The target is a nitroreductase family protein from Rikenellaceae. The site on it consists mostly of loops, with exposed tyrosines among charged side chains.

Target sequence: MEFKDVMKKRRSTRRYTGQPVEKEKLIRAMELVLRAPSSKNTRSTRLMAVTDLKRAQKLGKLRDYGSSLLEEAGAAIIILGDEEASPMWQTNATIMASYLQLALVDEGLASCWVHVGDYRTLQDDSNSQRSEDYVKELFPEIPANYRVWSVIGVGYADYTPKPLPEYEGPERIIFIE

Starting minibinder, 75 residues: GFEYLKEMSDEELWKLLKESVEEYRKTGDKEINKLIKRIIDEKLKQPDGEDERDKLVKFMRKNEDVIGDDIDAIV

All structures here are computed, and every effect on binding is a model's judgment of the interface, not a measurement.

At the start, binder residues K37, I40, D41, M60, I67 and I74 gather around target Y65. The site also offers acidic D64 and D124 and basic R14, R15 and K162. Each mutant is made from and compared with the reference, the best design so far, initially the starting sequence.

Does M60E/V75Y improve the binder's affinity for the target? No, predicted affinity drops. In the reference, binder M60 rests against target Y65, while V75 lies against target W113 and hydrogen-bonds through its backbone to target S12 and R14. The mutant cannot be placed reliably, so an unwelcome charge at 60 or crowding at 75 is only a guess.

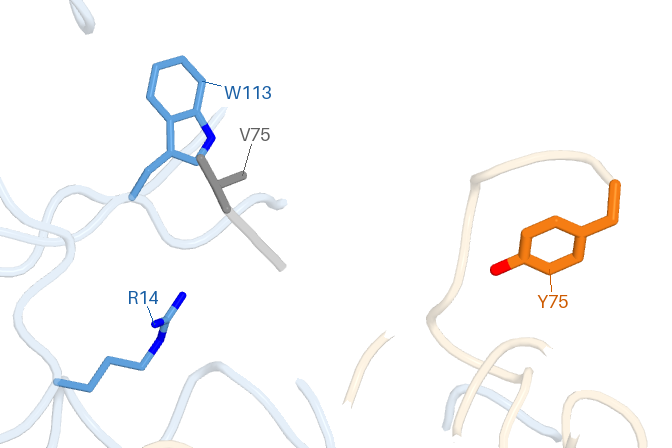
V75Y laid onto the earlier design's pose, with the old side chain gray, the new one orange, and target R14 and W113 blue. In every panel, a dashed line is a polar contact in that particular model; the text counts only contacts that most of the models share.

Would L44Q/D72E bind more weakly than the reference, or more strongly? More weakly, the model predicts. Beforehand, binder L44 only grazes target R14 and G66, and binder D72 grazes target Y119. These faint contacts do not explain the loss, and the mutant's placement is uncertain.

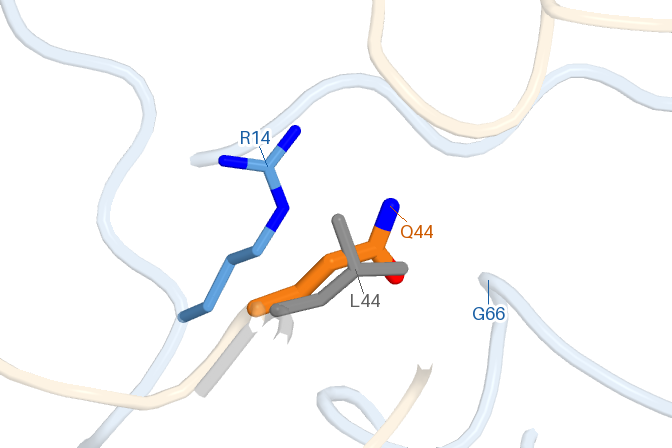
L44Q with target R14 and G66.

Does D70S/I71V bind more tightly or more loosely? More tightly, by prediction, and it becomes the reference. Binder S70 retains the aspartate's packing against target Y119 and Q123 and adds a hydrogen bond to Q123. Binder position 71 brushes target Y65 either way. The small neutral hydroxyl may suit this spot, though neither substitution is tested alone.

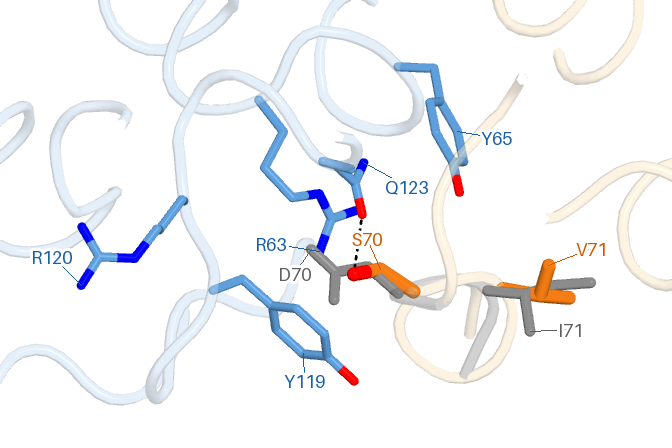
D70S/I71V with target Y65, Y119 and Q123.

In the model, does I36V/P47V/D48E tighten or loosen the complex? It tightens it, and all three are carried forward. Where binder D48 hardly reaches target K162, E48 forms a salt bridge with target R15, lies against target Y159 and K162, and shares a backbone hydrogen bond with K162. The backbone of binder K45 also bonds to target R15. Binder V47 loses most of proline's contact with target Y159, and position 36 has no lasting contact. Glutamate's reach may help, as may a loop freed of proline.

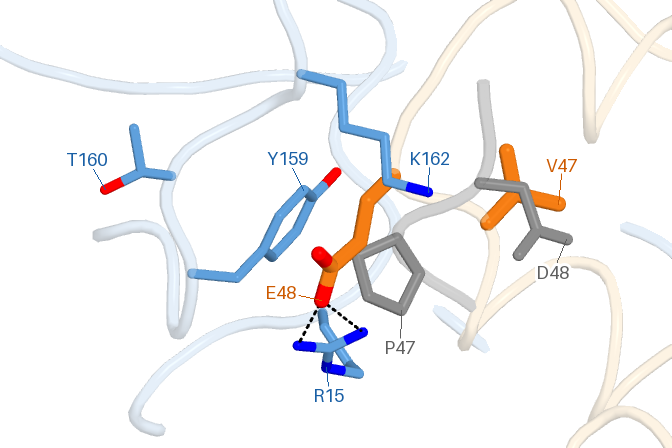
P47V/D48E with target R15, Y159 and K162.

Would you keep N33R/F59Y or drop it? Keep it; predicted binding improves, making this the reference. Binder N33 only skims target D124, whereas R33 packs against it in a salt bridge, plausibly because arginine is both long and positive. Binder position 59 has no steady contact, though an indirect effect is possible. Meanwhile binder S70 trades its packing against target Y119 and Q123 for a hydrogen bond to target D64, and the backbone of binder I67 bonds to target Y65.

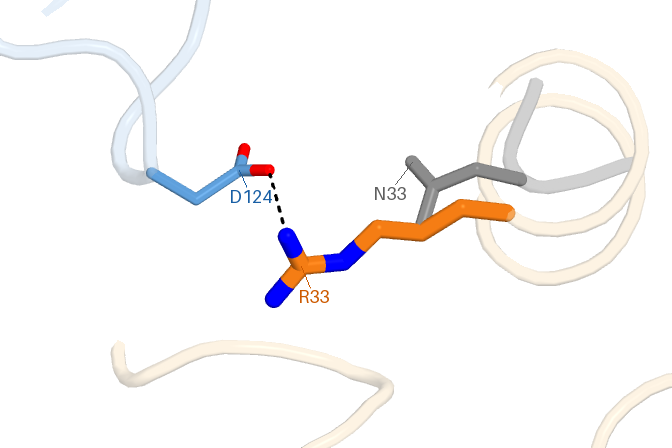
N33R with target D124.

Is the binder worse after K45Y/Q46N/E48D? Yes, it is predicted to bind far worse. Binder D48 keeps the backbone bond to target K162 but loses the salt bridge to target R15, perhaps because aspartate is too short. Binder Y45 leans on that arginine without K45's backbone bond to it, while position 46 stays marginal.

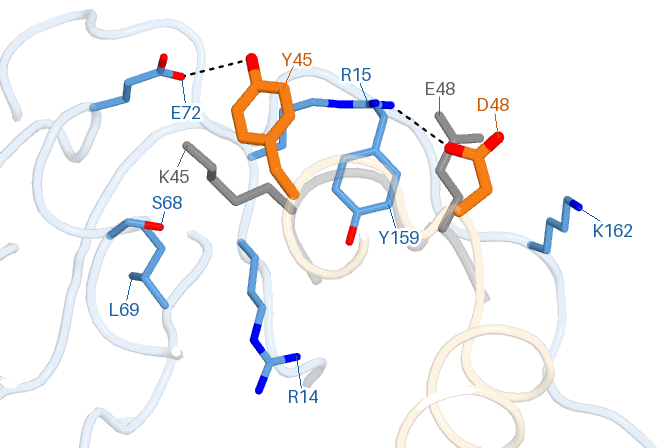
K45Y/E48D with target R14, R15, Y159 and K162.

Does V47L/A73G improve affinity? No, computed affinity falls sharply. Binder position 47 remains peripheral, but G73 gives up alanine's packing against target R63 and Y119. The backbone bonds from binder I67 and G68 to target Y65 also vanish, although new contacts form elsewhere. Glycine may both remove a useful methyl group and loosen the last helix.

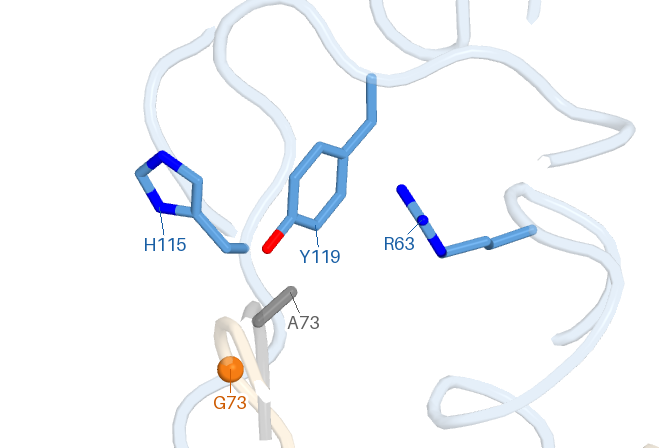
A73G with target R63, H115 and Y119.

Would R33G/R38L be a weaker or a stronger binder? Weaker, according to the prediction. Binder G33 has no side chain to pair with target D124, and binder K37 and S70 lose their polar links to target D64. Binder position 38 has no steady contact before or after, so the missing R33 is the likelier cause.

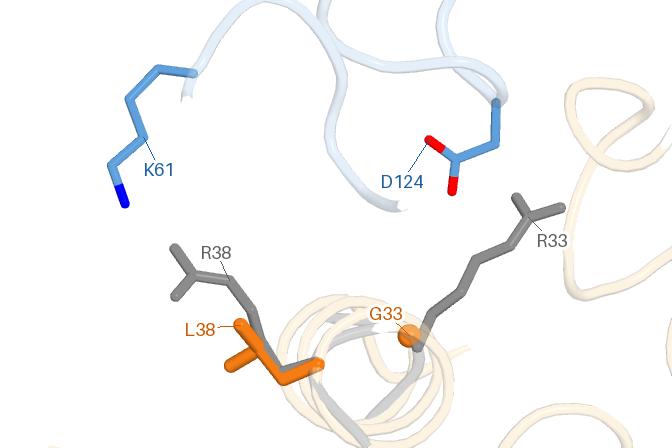
R33G/R38L with target K61 and D124.

Does K45L/E50Y hold the target more tightly or more loosely? Much more loosely, in the model. In the reference, binder K45 lies against target R14 and bonds through its backbone to target R15, while binder E50 meets target L164. The mutant yields no trustworthy arrangement, so its contacts cannot explain the loss.

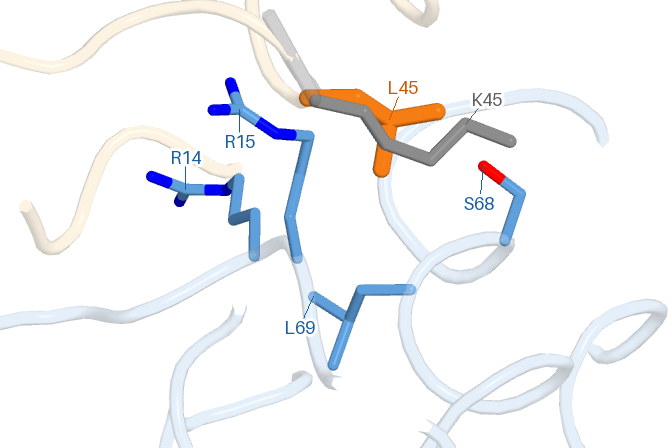
K45L with target R14, R15 and S68.

Does D69N/S70I tighten or loosen the modelled complex? It loosens it greatly. Binder I70 still meets target Y65 but has no hydroxyl to bond with target D64, and position 69 makes only glancing contact. Binder I40 and M60 also come away from target Y65, suggesting that the bulkier isoleucine disturbs the fit around that ring.

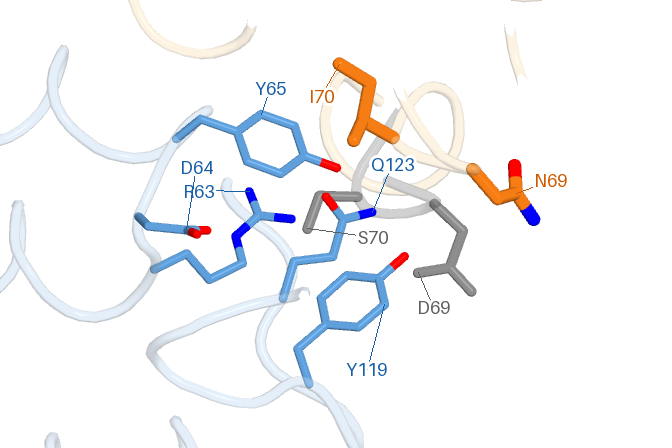
D69N/S70I with target D64, Y65 and Q123.

Would you keep K45Q/E48V or drop it? Drop it; predicted binding suffers badly. Both binder positions engage target R15 in the reference, and valine cannot reproduce E48's salt bridge. That is a plausible cause, but the mutant has no dependable pose to confirm it.

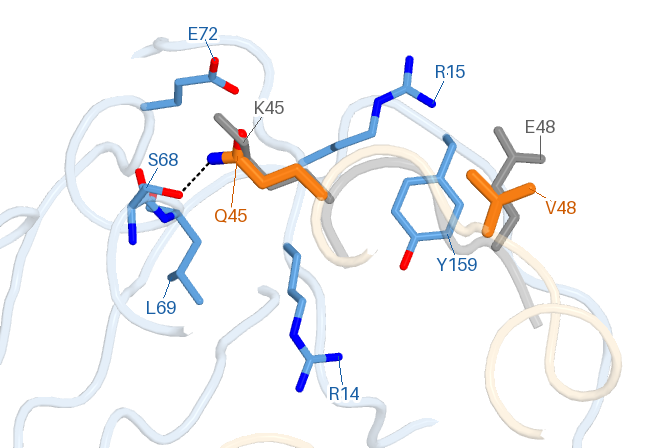
K45Q/E48V with target R14, R15 and Y159.

Does R33M/A73I make a worse binder than the reference? Yes, a far worse one by prediction. Neutral binder M33 loses the salt bridge to target D124. Binder I73 contacts target Y65 instead of R63 and Y119, while binder M60 and I67 lose hold of Y65, as though displaced by the larger side chain.

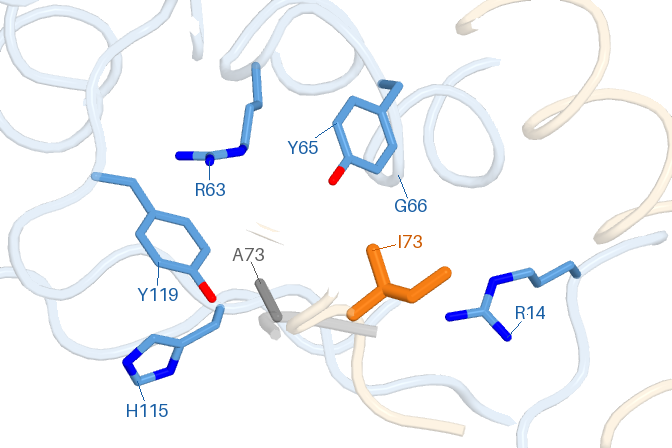
A73I with target R63, Y65 and Y119.

Does R53F/I67V raise affinity? Yes, predicted affinity improves, and this becomes the reference. Binder V67 keeps the backbone bond to target Y65 but sheds isoleucine's packing, and binder position 53 grazes target R14 before and after. The contacts do not explain the gain, although removing a positive charge near that arginine may ease repulsion.

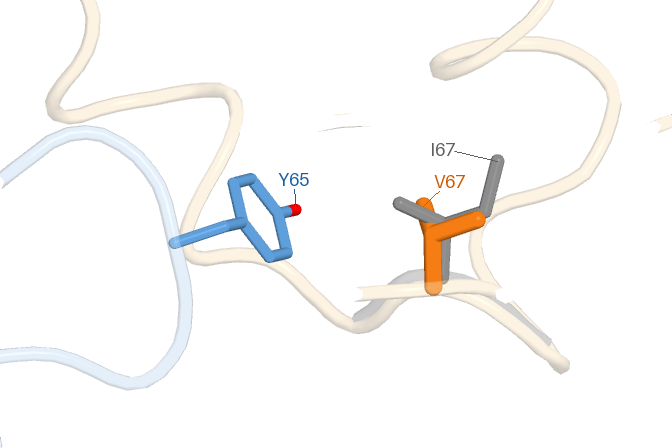
I67V with target Y65.

Would K37L/A73D bind more weakly or more strongly? Far more weakly, the model expects. Binder L37 still rests on target D64 and Y65 but forfeits salt bridges to target D64 and D124. Binder D73 loses its seat against target R63 and Y119, and backbone bonds to target Y65 break. Packing alone may not replace lysine's charge, though either substitution could be responsible.

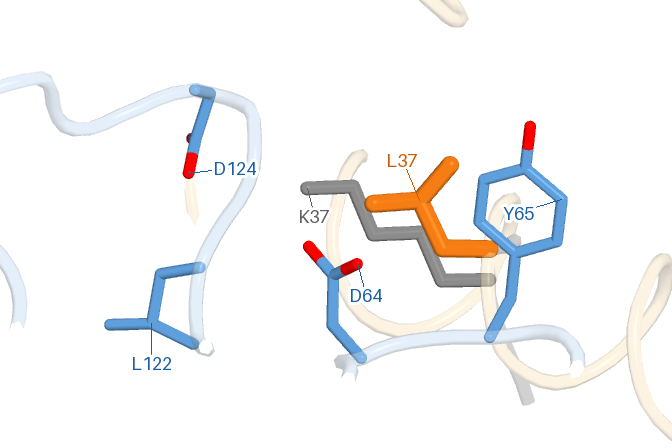
K37L with target D64, Y65 and D124.

Does R33Q/A73L bind more tightly or more loosely than the reference? More loosely, as modelled. Binder Q33 offers target D124 a hydrogen bond in place of a salt bridge, and binder L73 has no lasting target contact. Leucine may be too large for alanine's place.

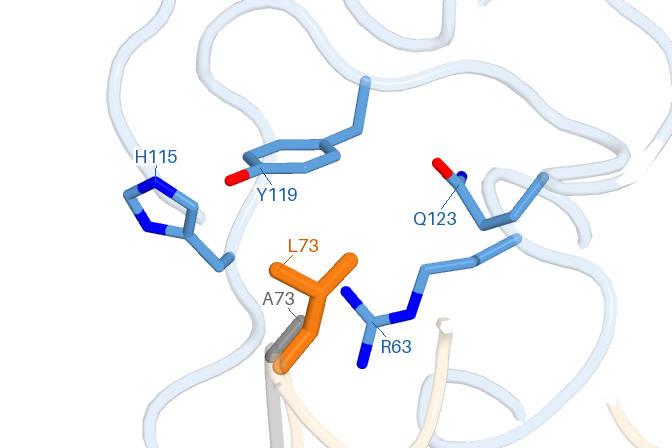
A73L with target R63, H115 and Y119.

In the model, does E48P/I74F tighten or loosen the complex? It loosens it considerably. Binder P48, with neither a charge nor a backbone NH, loses the salt bridge to target R15 and the backbone bond to target K162. Binder F74 leaves target Y65 for target S12, R14 and W113, which suggests a shifted tail.

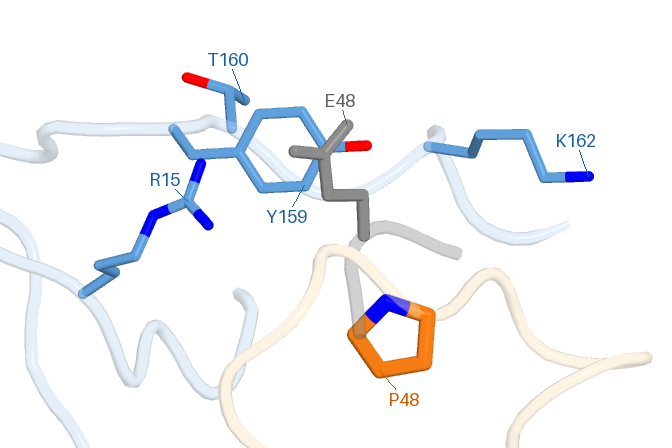
E48P with target R15, Y159 and K162.

Would you keep K55A/S70G/A73D or drop it? Drop it; computed binding is much poorer. Binder G70 loses the hydrogen bond to target D64, and binder D73 no longer sits against target R63 and Y119. Binder position 55 has no steady contact either way, so the changes in the last helix are the likelier culprits.

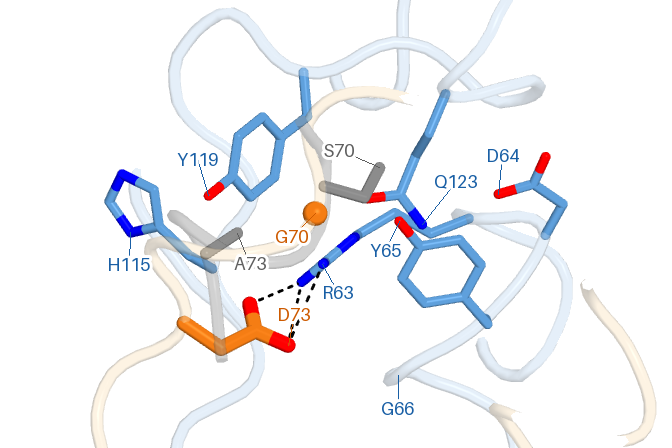
S70G/A73D with target R63, D64, Y65 and Y119.

The best design overall is N33R/I36V/P47V/D48E/R53F/F59Y/I67V/D70S/I71V, predicted to bind far better than the start, with a confidently modelled interface.

Final sequence: GFEYLKEMSDEELWKLLKESVEEYRKTGDKEIRKLVKRIIDEKLKQVEGEDEFDKLVKYMRKNEDVVGDSVDAIV

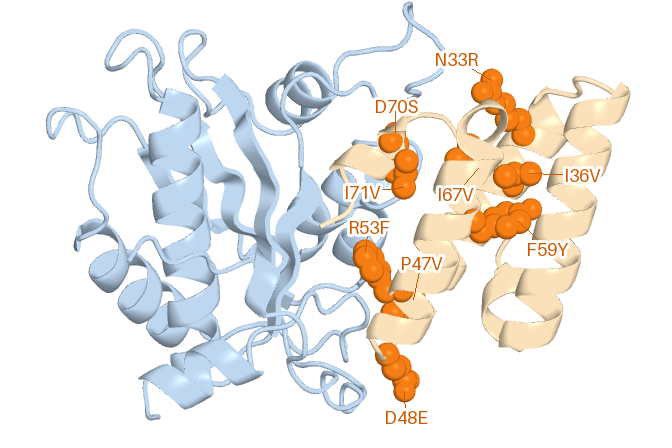
The final complex, with the target pale blue, the binder pale orange, and side chains that differ from the start as orange spheres.

The predictions favor a binder that surrounds target Y65, packing against it with K37, I40, D41, M60, S70 and I74 and offering backbone hydrogen bonds from V67, G68 and V71. Binder V75 holds the tail against target S12, R14 and W113.

Around this center, they favor long side chains of complementary charge: binder R33 for target D124, binder K37 for target D64 and D124, and binder E48 for target R15, with binder K45 retained nearby. In the last helix they favor small residues, with serine at 70 bonding to target D64 and alanine at 73 fitting against target R63 and Y119.

Because substitutions always come in groups, the preference at any one position is an inference. Still, the predictions argue against neutralizing binder positions 33, 37 or 45, shortening or neutralizing E48, and placing glycine, aspartate or a bulky hydrophobic residue at 70 or 73.